# A minibinder against an AraC effector-binding domain

The target is an AraC effector-binding domain-containing protein from Paracoccaceae, possibly a single domain of it.

Target sequence: MAFEIELKHIPSVRLAGLAHRGPYPTIGPIFRELAALIPEPSWVEVEGGAMIGHDDPREVAPENLRSHACFVVSEGFAMVPPLEEIRYPSGRNAVLRVKGPYTLLPDAYRWLIDEWYPNSSERHRDLAMYEVYLNDPSNTAPEDLVTEIRFPLKG

Starting 77-residue binder: SSEERKKYVESIIDALEKEVEDILEENPNLSEEKREKLESIFEEKKEFLEENVDNVLKISYPGAFAKLGLFGVFLKR

Folding the sequences together gives this model.
């Protein structure tokens, strides 16, 4: 599997999120809790799932890992507690589009962090990298899943 | 350690199994096709964890494990 970075201008992103503390693999229930907090009329404003992993699992013990389970939402979405609004300003990103099963994602992250970034001329912006799920796993074959890893850049 | 990683993997598999049970309870009329897909997602994750117990990144990175939660979310949408 060969990974490829595309340097892209990404429009601003608005997220509705719920914080998770603990092993990243246990985030699934947090997505379901997040969904339960969204009133039916607001679902037209939900564009897809996203996740922010704030800590490197090689450096932080599993019980201390911090993440957010998120939905990408339009500007019309009513942000009510306990939902947390997280905004990424528009800007340049290194974008790694991964087509295939989510089990490919650890290799994609490792390659981006350990191989691509150190050999690039780019600088990471002070905004956490995040991933966006571009299609629905409930009706998409594993080989057709598309995930976009976004790494915000300075400049 | 190797033993710590094995215990961790076992605990994660248990958590994923519980998540599958919860999704099934929340969706008692789930089609056989969707049920089989949910179960195959779980088995895929279980096998991945068991095969990679010594690879910290593979057993820990966030995107590998969001799938069950998102599956459950989008079944109703």
């Amino acid at each position: 599997m060969a990974f490829e970075i595309e340097l892209k201008h990404i429009p601003s992103v608005r997220l509705a999120g719920l914080a998770h503390r603990g092993p990243y693999p246990t985030i699934g229930p947090i997505f379901r809790e997040l969904a339960a907090l969204i009133p039916e009329p607001s679902w037209v404003e939900v564009e897809g799932g996203a996740m922010i992993g704030h800590d490197d699992p090689r450096e932080v013990a599993p019980e201390n890992l911090r993440s957010h389970a998120c939905f990408v939402v339009s500007e019309g979405f009513a942000m009510v507690p306990p939902l947390e609004e997280i905004r990424y300003p528009s800007g340049r990103n290194a974008v790694l589009r991964v087509k295939g099963p989510y089990t490919l994602l650890p290799d994609a992250y490792r390659w981006l962090i350990d191989e691509w970034y150190p050999n690039s001329s780019e600088r990471h912006r002070d905004l956490a990298m995040y991933e966006v799920y571009l299609n629905d796993p409930s009706n998409t074959a594993p080989e057709d899943l598309v995930t976009e890893i976004r790494f915000p850049l300075k400049g | 350690s190797s033993e710590e990683r094995k215990k961790y993997v076992e605990s994660i598999i248990d958590a994923l199994e519980k998540e599958v049970e919860d999704i099934l309870e929340e969706n008692p009329n789930l089609s056989e096709e969707k049920r089989e897909k949910l179960e195959s997602i779980f088995e895929e994750k279980k096998e991945f964890l068991e095969e990679n117990v010594d690879n910290v990144l593979k057993i820990s990175y966030p995107g590998a494990f969001a799938k069950l939660g998102l599956f459950g979310v989008f079944l109703k949408r």

All structures and effects of sequence changes described here are inferred from computational predictions, not measured.

The binder has three helices. Helix 1 lies along target residues Pro23 to Arg32, and helix 2 passes target Ser138, Thr103 and Pro106. The following loop reaches target Tyr24, Met51 and Tyr109. Helix 3 sets hydrophobic side chains against target Phe31, Tyr133 and Pro137, and the binder's terminal Arg77 pairs with target Glu40.

Each mutant is compared with its parent, the best design so far.

## Helix 2 at the interface edge

K45Q replaces a lysine that only grazes target Tyr102. Predicted binding is stronger, and this mutant becomes the parent. Gln45 has no steady target contact, while binder Pro62 gains target Tyr109 and some helix 2 contacts disappear. The contacts offer no clear explanation.

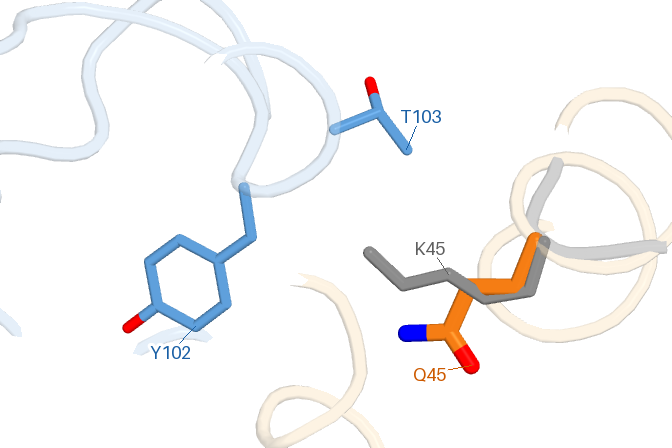
K45Q, with the old side chain in gray, the new one in orange, and target Tyr102 and Thr103 in blue. Throughout, dashed lines are the polar contacts of just the one model drawn; only those that persist from model to model count as bonds in the text.

## The loop and helix 3

P62M/V73W changes a proline resting on target Tyr24, Met51 and Tyr109, and a valine against target Phe31, Arg32, Ala35 and Phe71. Predicted affinity decreases sharply. Met62 reaches more of the target, but Trp73 leaves the Phe31 helix for target Trp43 and Val46. Lost loop rigidity or a poorly fitting indole could be responsible.

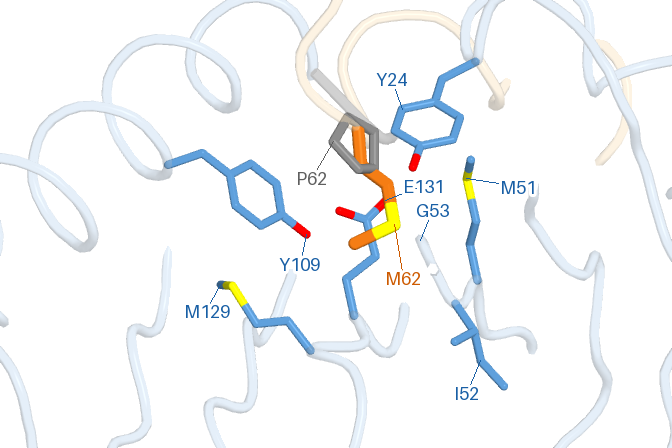
P62M among target Tyr24, Met51, Tyr109 and Glu131.

In A64W/R77F, the original alanine touches target Pro106, while the arginine pairs with target Glu40 and lies on Trp43. Predicted binding is essentially unchanged, so the parent stays. Trp64 adds target Pro25 and Thr103, and Phe77 keeps Trp43 without the salt bridge. A gain and a loss may be cancelling.

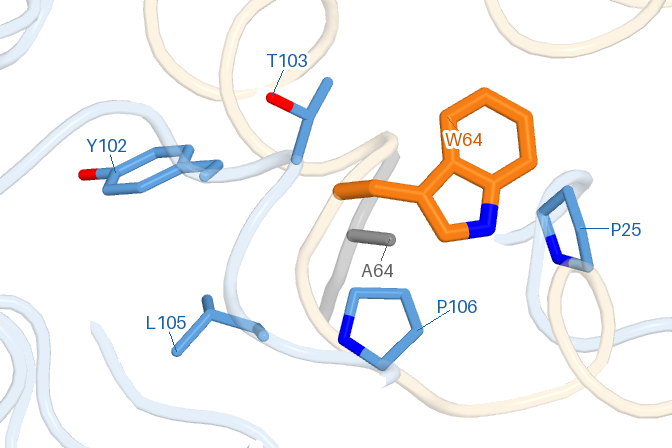
A64W beside target Pro25, Thr103 and Pro106.

S60F/L70W enlarges a serine next to target Pro57 and a leucine among target Phe31, Tyr102, Tyr133 and Pro137. The predicted effect is strongly negative. Phe60 adds target Tyr109, and Trp70 extends to target Gly48, Gly49 and Phe71 but loses Tyr102. The bulk may disturb an already close fit.

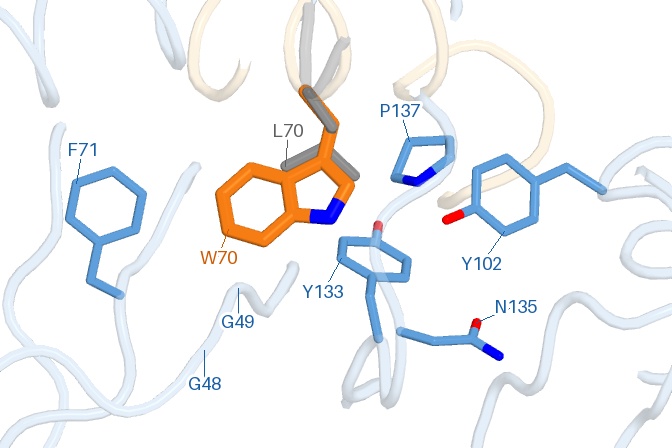
L70W near target Gly49, Phe71, Tyr133 and Pro137.

L57F/L70Y varies the same leucine, along with one touching target Pro57 and Arg58. Predicted binding is much weaker. Phe57 shifts to target Pro62, and Tyr70 hydrogen-bonds to the target's Gly49 backbone while losing Tyr102. Both aromatic replacements suggest that leucine suits this site better, though neither is tested alone.

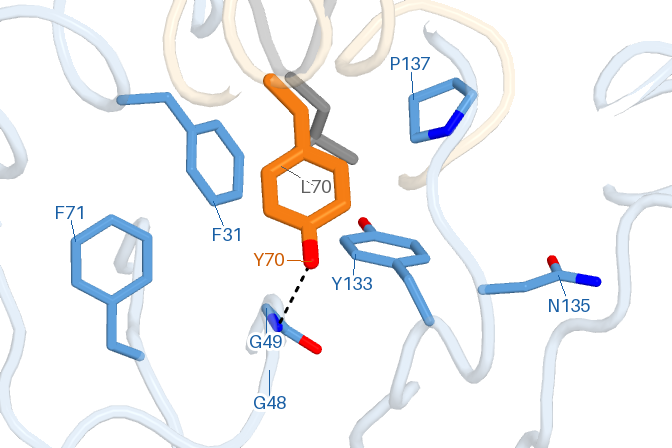
L70Y with target Phe31, Gly49, Tyr133 and Pro137.

## The binder's C-terminus

R77W alone replaces the arginine that meets target Glu40 and Trp43. Predicted affinity decreases. Trp77 still lies against Trp43 but cannot form the salt bridge, so the charge probably matters. If so, Trp64 may have masked a similar cost of Phe77.

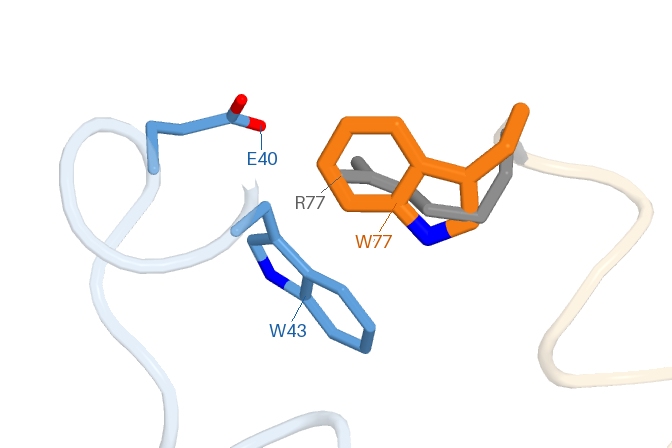
R77W beside target Glu40 and Trp43.

K34E/R77A trims that arginine and reverses the charge of a lysine bonded to the target's Ser138 backbone. The result is a large drop in predicted affinity. Neither new residue holds a steady target contact, which suggests that two separate polar anchors are released together.

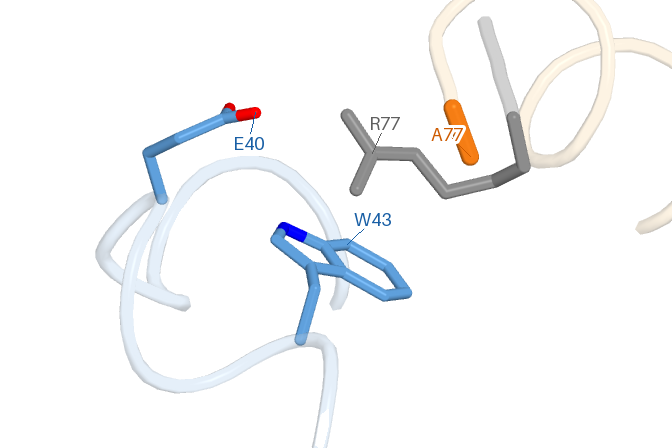
R77A with target Glu40 and Trp43.

## Helix 1 and the central contacts

I12M/P62W alters an isoleucine on target Pro23 and Pro25, plus the loop proline against target Tyr24, Met51 and Tyr109. Predicted binding weakens greatly. Met12 adds target Thr26, while Trp62 reaches target Met129 and hydrogen-bonds to Tyr109. As with methionine at binder position 62, extra contacts may not replace proline's hold on the backbone.

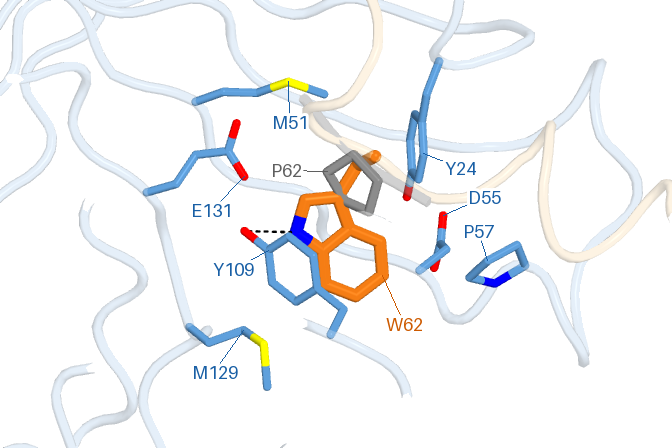
P62W among target Tyr24, Met51, Tyr109 and Met129.

A15F/K67Q changes an alanine just within reach of target Thr26 and a lysine lying on target Tyr102, Pro137 and Leu145. The predicted effect is positive, and both swaps enter the parent. Phe15 covers target Thr26 and Pro29, Gln67 hydrogen-bonds to the target's Tyr102 backbone, and binder Glu44 engages target Pro101 and Thr103. Added packing, a neutral amide in a largely nonpolar spot, or both could explain the gain.

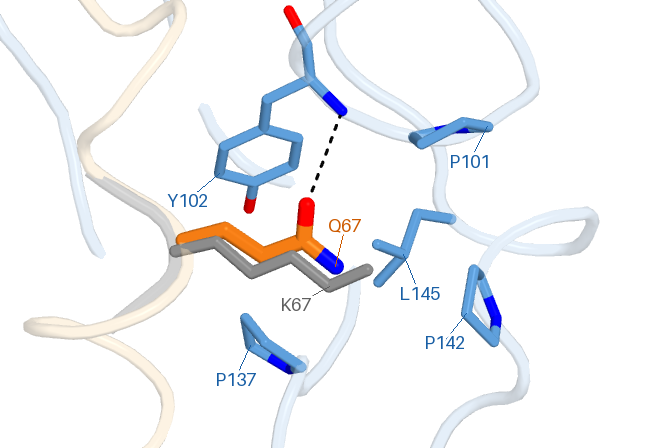
K67Q beside target Tyr102, Pro137 and Leu145.

F15W/F71G enlarges that new phenylalanine and removes the binder ring resting on target Pro137 and Ser138. Predicted affinity falls steeply. Trp15 keeps the same partners, whereas Gly71 hardly reaches the target. Lost packing and glycine's low helix propensity are plausible causes, although the tryptophan may contribute.

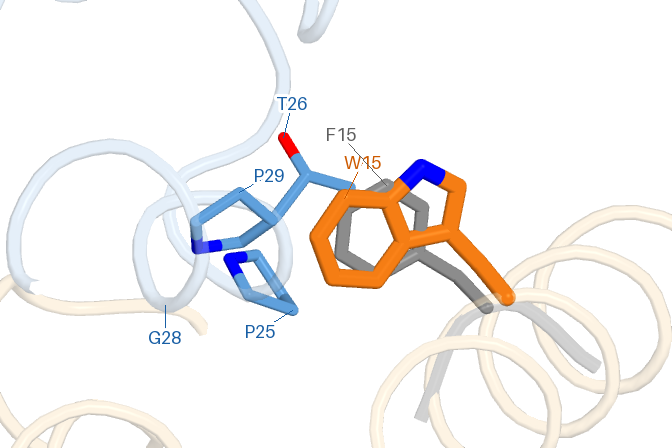
F15W against target Thr26 and Pro29.

Y8S/V73Y replaces a tyrosine on target Pro23 and Pro62, and the valine facing the target's Phe31 helix. Predicted binding is far weaker. Ser8 loses steady contact, and Tyr73 moves toward target Trp43 and Val46, as tryptophan did. The valine's site seems too small for an aromatic ring.

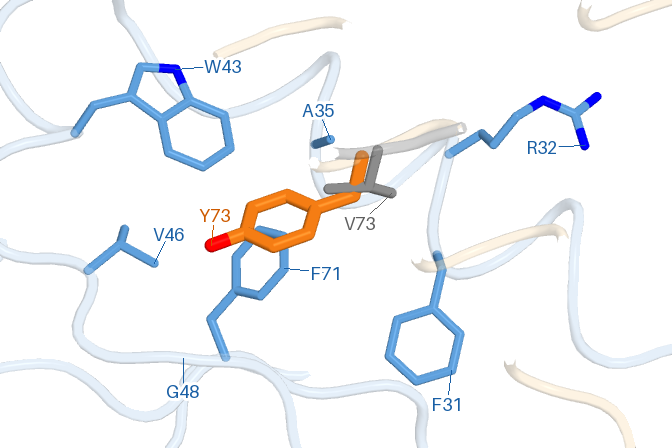
V73Y with target Phe31, Ala35, Trp43 and Val46.

P62W/G63I again replaces the proline by target Tyr24 and Met51, now with a glycine lightly touching target Met51, Glu131 and their neighbours. This has a large negative predicted effect. Trp62 loses Met51, and Ile63 sits by target Pro25 and Pro106. The loop appears to rearrange, perhaps because its turn depends on the Pro-Gly pair.

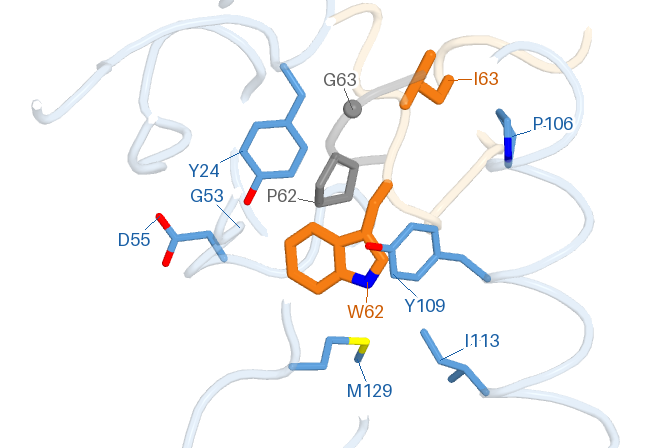
P62W/G63I near target Tyr24, Gly53, Pro106 and Tyr109.

## Around target Arg32

K34T/G69Q exchanges the lysine bonded to target Ser138 and a glycine that skims target Gly28 and Arg32. Predicted binding is weaker. Gln69 meets Gly28, but Thr34 has no steady partner, and binder Glu19 loses its salt bridge to Arg32 as binder Asp22 gains one. The missing hydrogen bond or a nudge to helix 1 may be the cost.

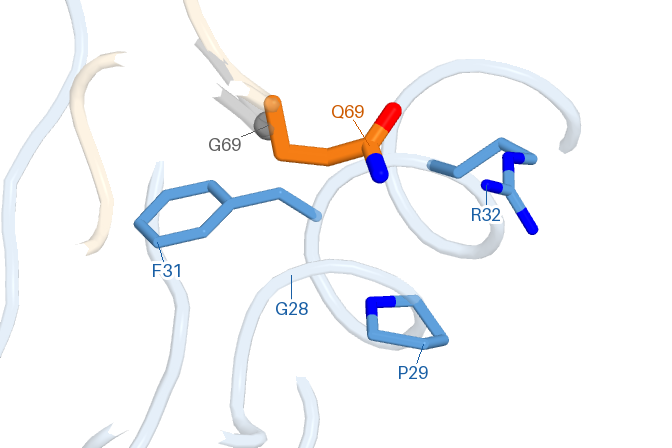
G69Q beside target Gly28, Pro29 and Arg32.

I23Y/A64I changes an isoleucine against target Arg32 and the alanine on target Pro106. Predicted affinity decreases substantially. Tyr23 scarcely touches Arg32, Ile64 shifts to target Tyr102 and Thr103, and binder Glu44 loses its contacts nearby. Since tryptophan at position 64 appeared tolerable, branching there or lost packing at position 23 is likelier than size alone.

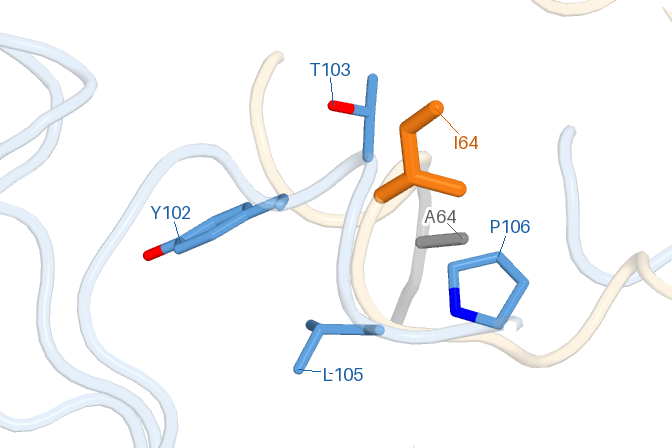
A64I with target Tyr102, Thr103 and Pro106.

## Near target Tyr109 and Asp136

S60N/Y61G replaces a serine now touching target Pro25 and a tyrosine that contacts target Pro57, Pro106 and Tyr109 and hydrogen-bonds to Arg58. Predicted affinity increases, and both swaps are carried forward. Asn60 takes over target Pro57 and Tyr109, while Gly61 makes only glancing contacts. Glycine may let the loop settle more comfortably, but the two effects cannot be separated.

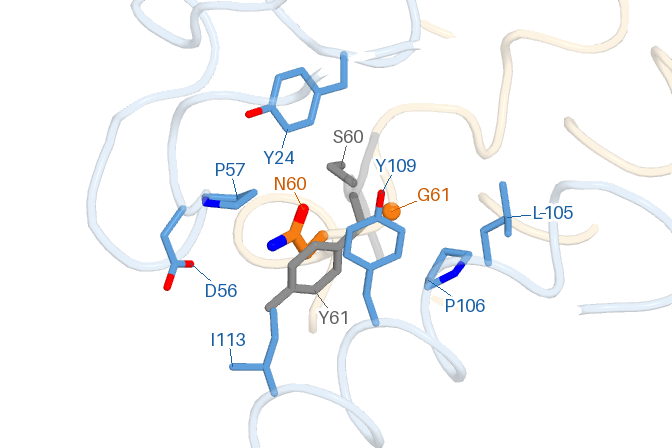
S60N/Y61G near target Pro57, Pro106 and Tyr109.

F74R replaces a phenylalanine that lies on target Asp136 and bonds through its backbone to target Ser138. Predicted binding becomes much weaker. Arg74 forms no salt bridge with Asp136 and merely brushes target Trp43, while binder Gln67 loses its hydrogen bond. Despite the nearby acid, this site apparently prefers a ring to a positive charge.

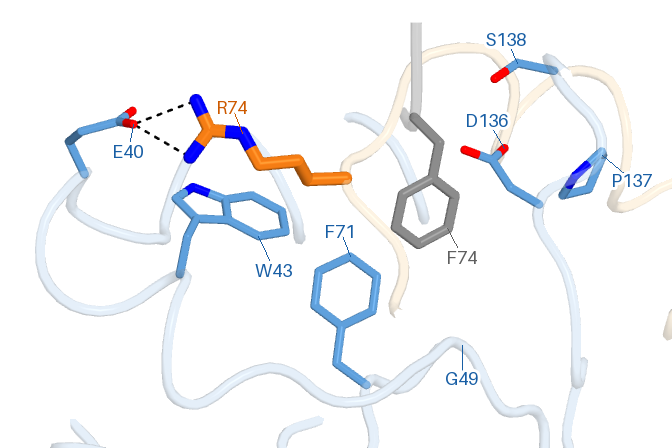
F74R with target Trp43, Asp136, Pro137 and Ser138.

## The whole interface

The best design is A15F/K45Q/S60N/Y61G/K67Q. Its predicted binding is far stronger than the starting design's, and its interface is modelled with confidence.

Final sequence: SSEERKKYVESIIDFLEKEVEDILEENPNLSEEKREKLESIFEEQKEFLEENVDNVLKINGPGAFAQLGLFGVFLKR

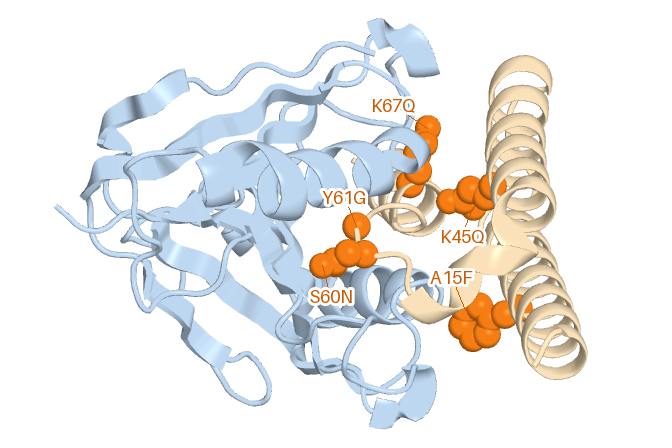
The final complex, with the target in pale blue, the binder in pale orange and side chains changed from the start as orange spheres.

The predictions favor a hydrophobic face on helix 3, with aliphatic Leu70 and Val73 against target Phe31, and binder Phe71 and Phe74 over target residues Asp136 to Ser138. In the binder's loop, they favor compact Asn60, Gly61, Pro62 and Gly63 near target Tyr24, Met51, Tyr109 and Glu131.

Around this centre, the preferred binder has Phe15 on target Pro29, Gln67 bonded to target Tyr102, Lys34 reaching target Ser138, Arg77 paired with target Glu40, and a neutral Gln45. Only positions 45, 74 and 77 are tested singly, so the other preferences are less certain.

The predictions disfavor aromatic rings at binder positions 70 and 73, replacement of the Pro-Gly turn, removal of the helix 3 phenylalanines, and loss of the terminal arginine's charge. Larger side chains often touch more of this target in mutants whose predicted binding is weaker, so fit appears to matter more than reach.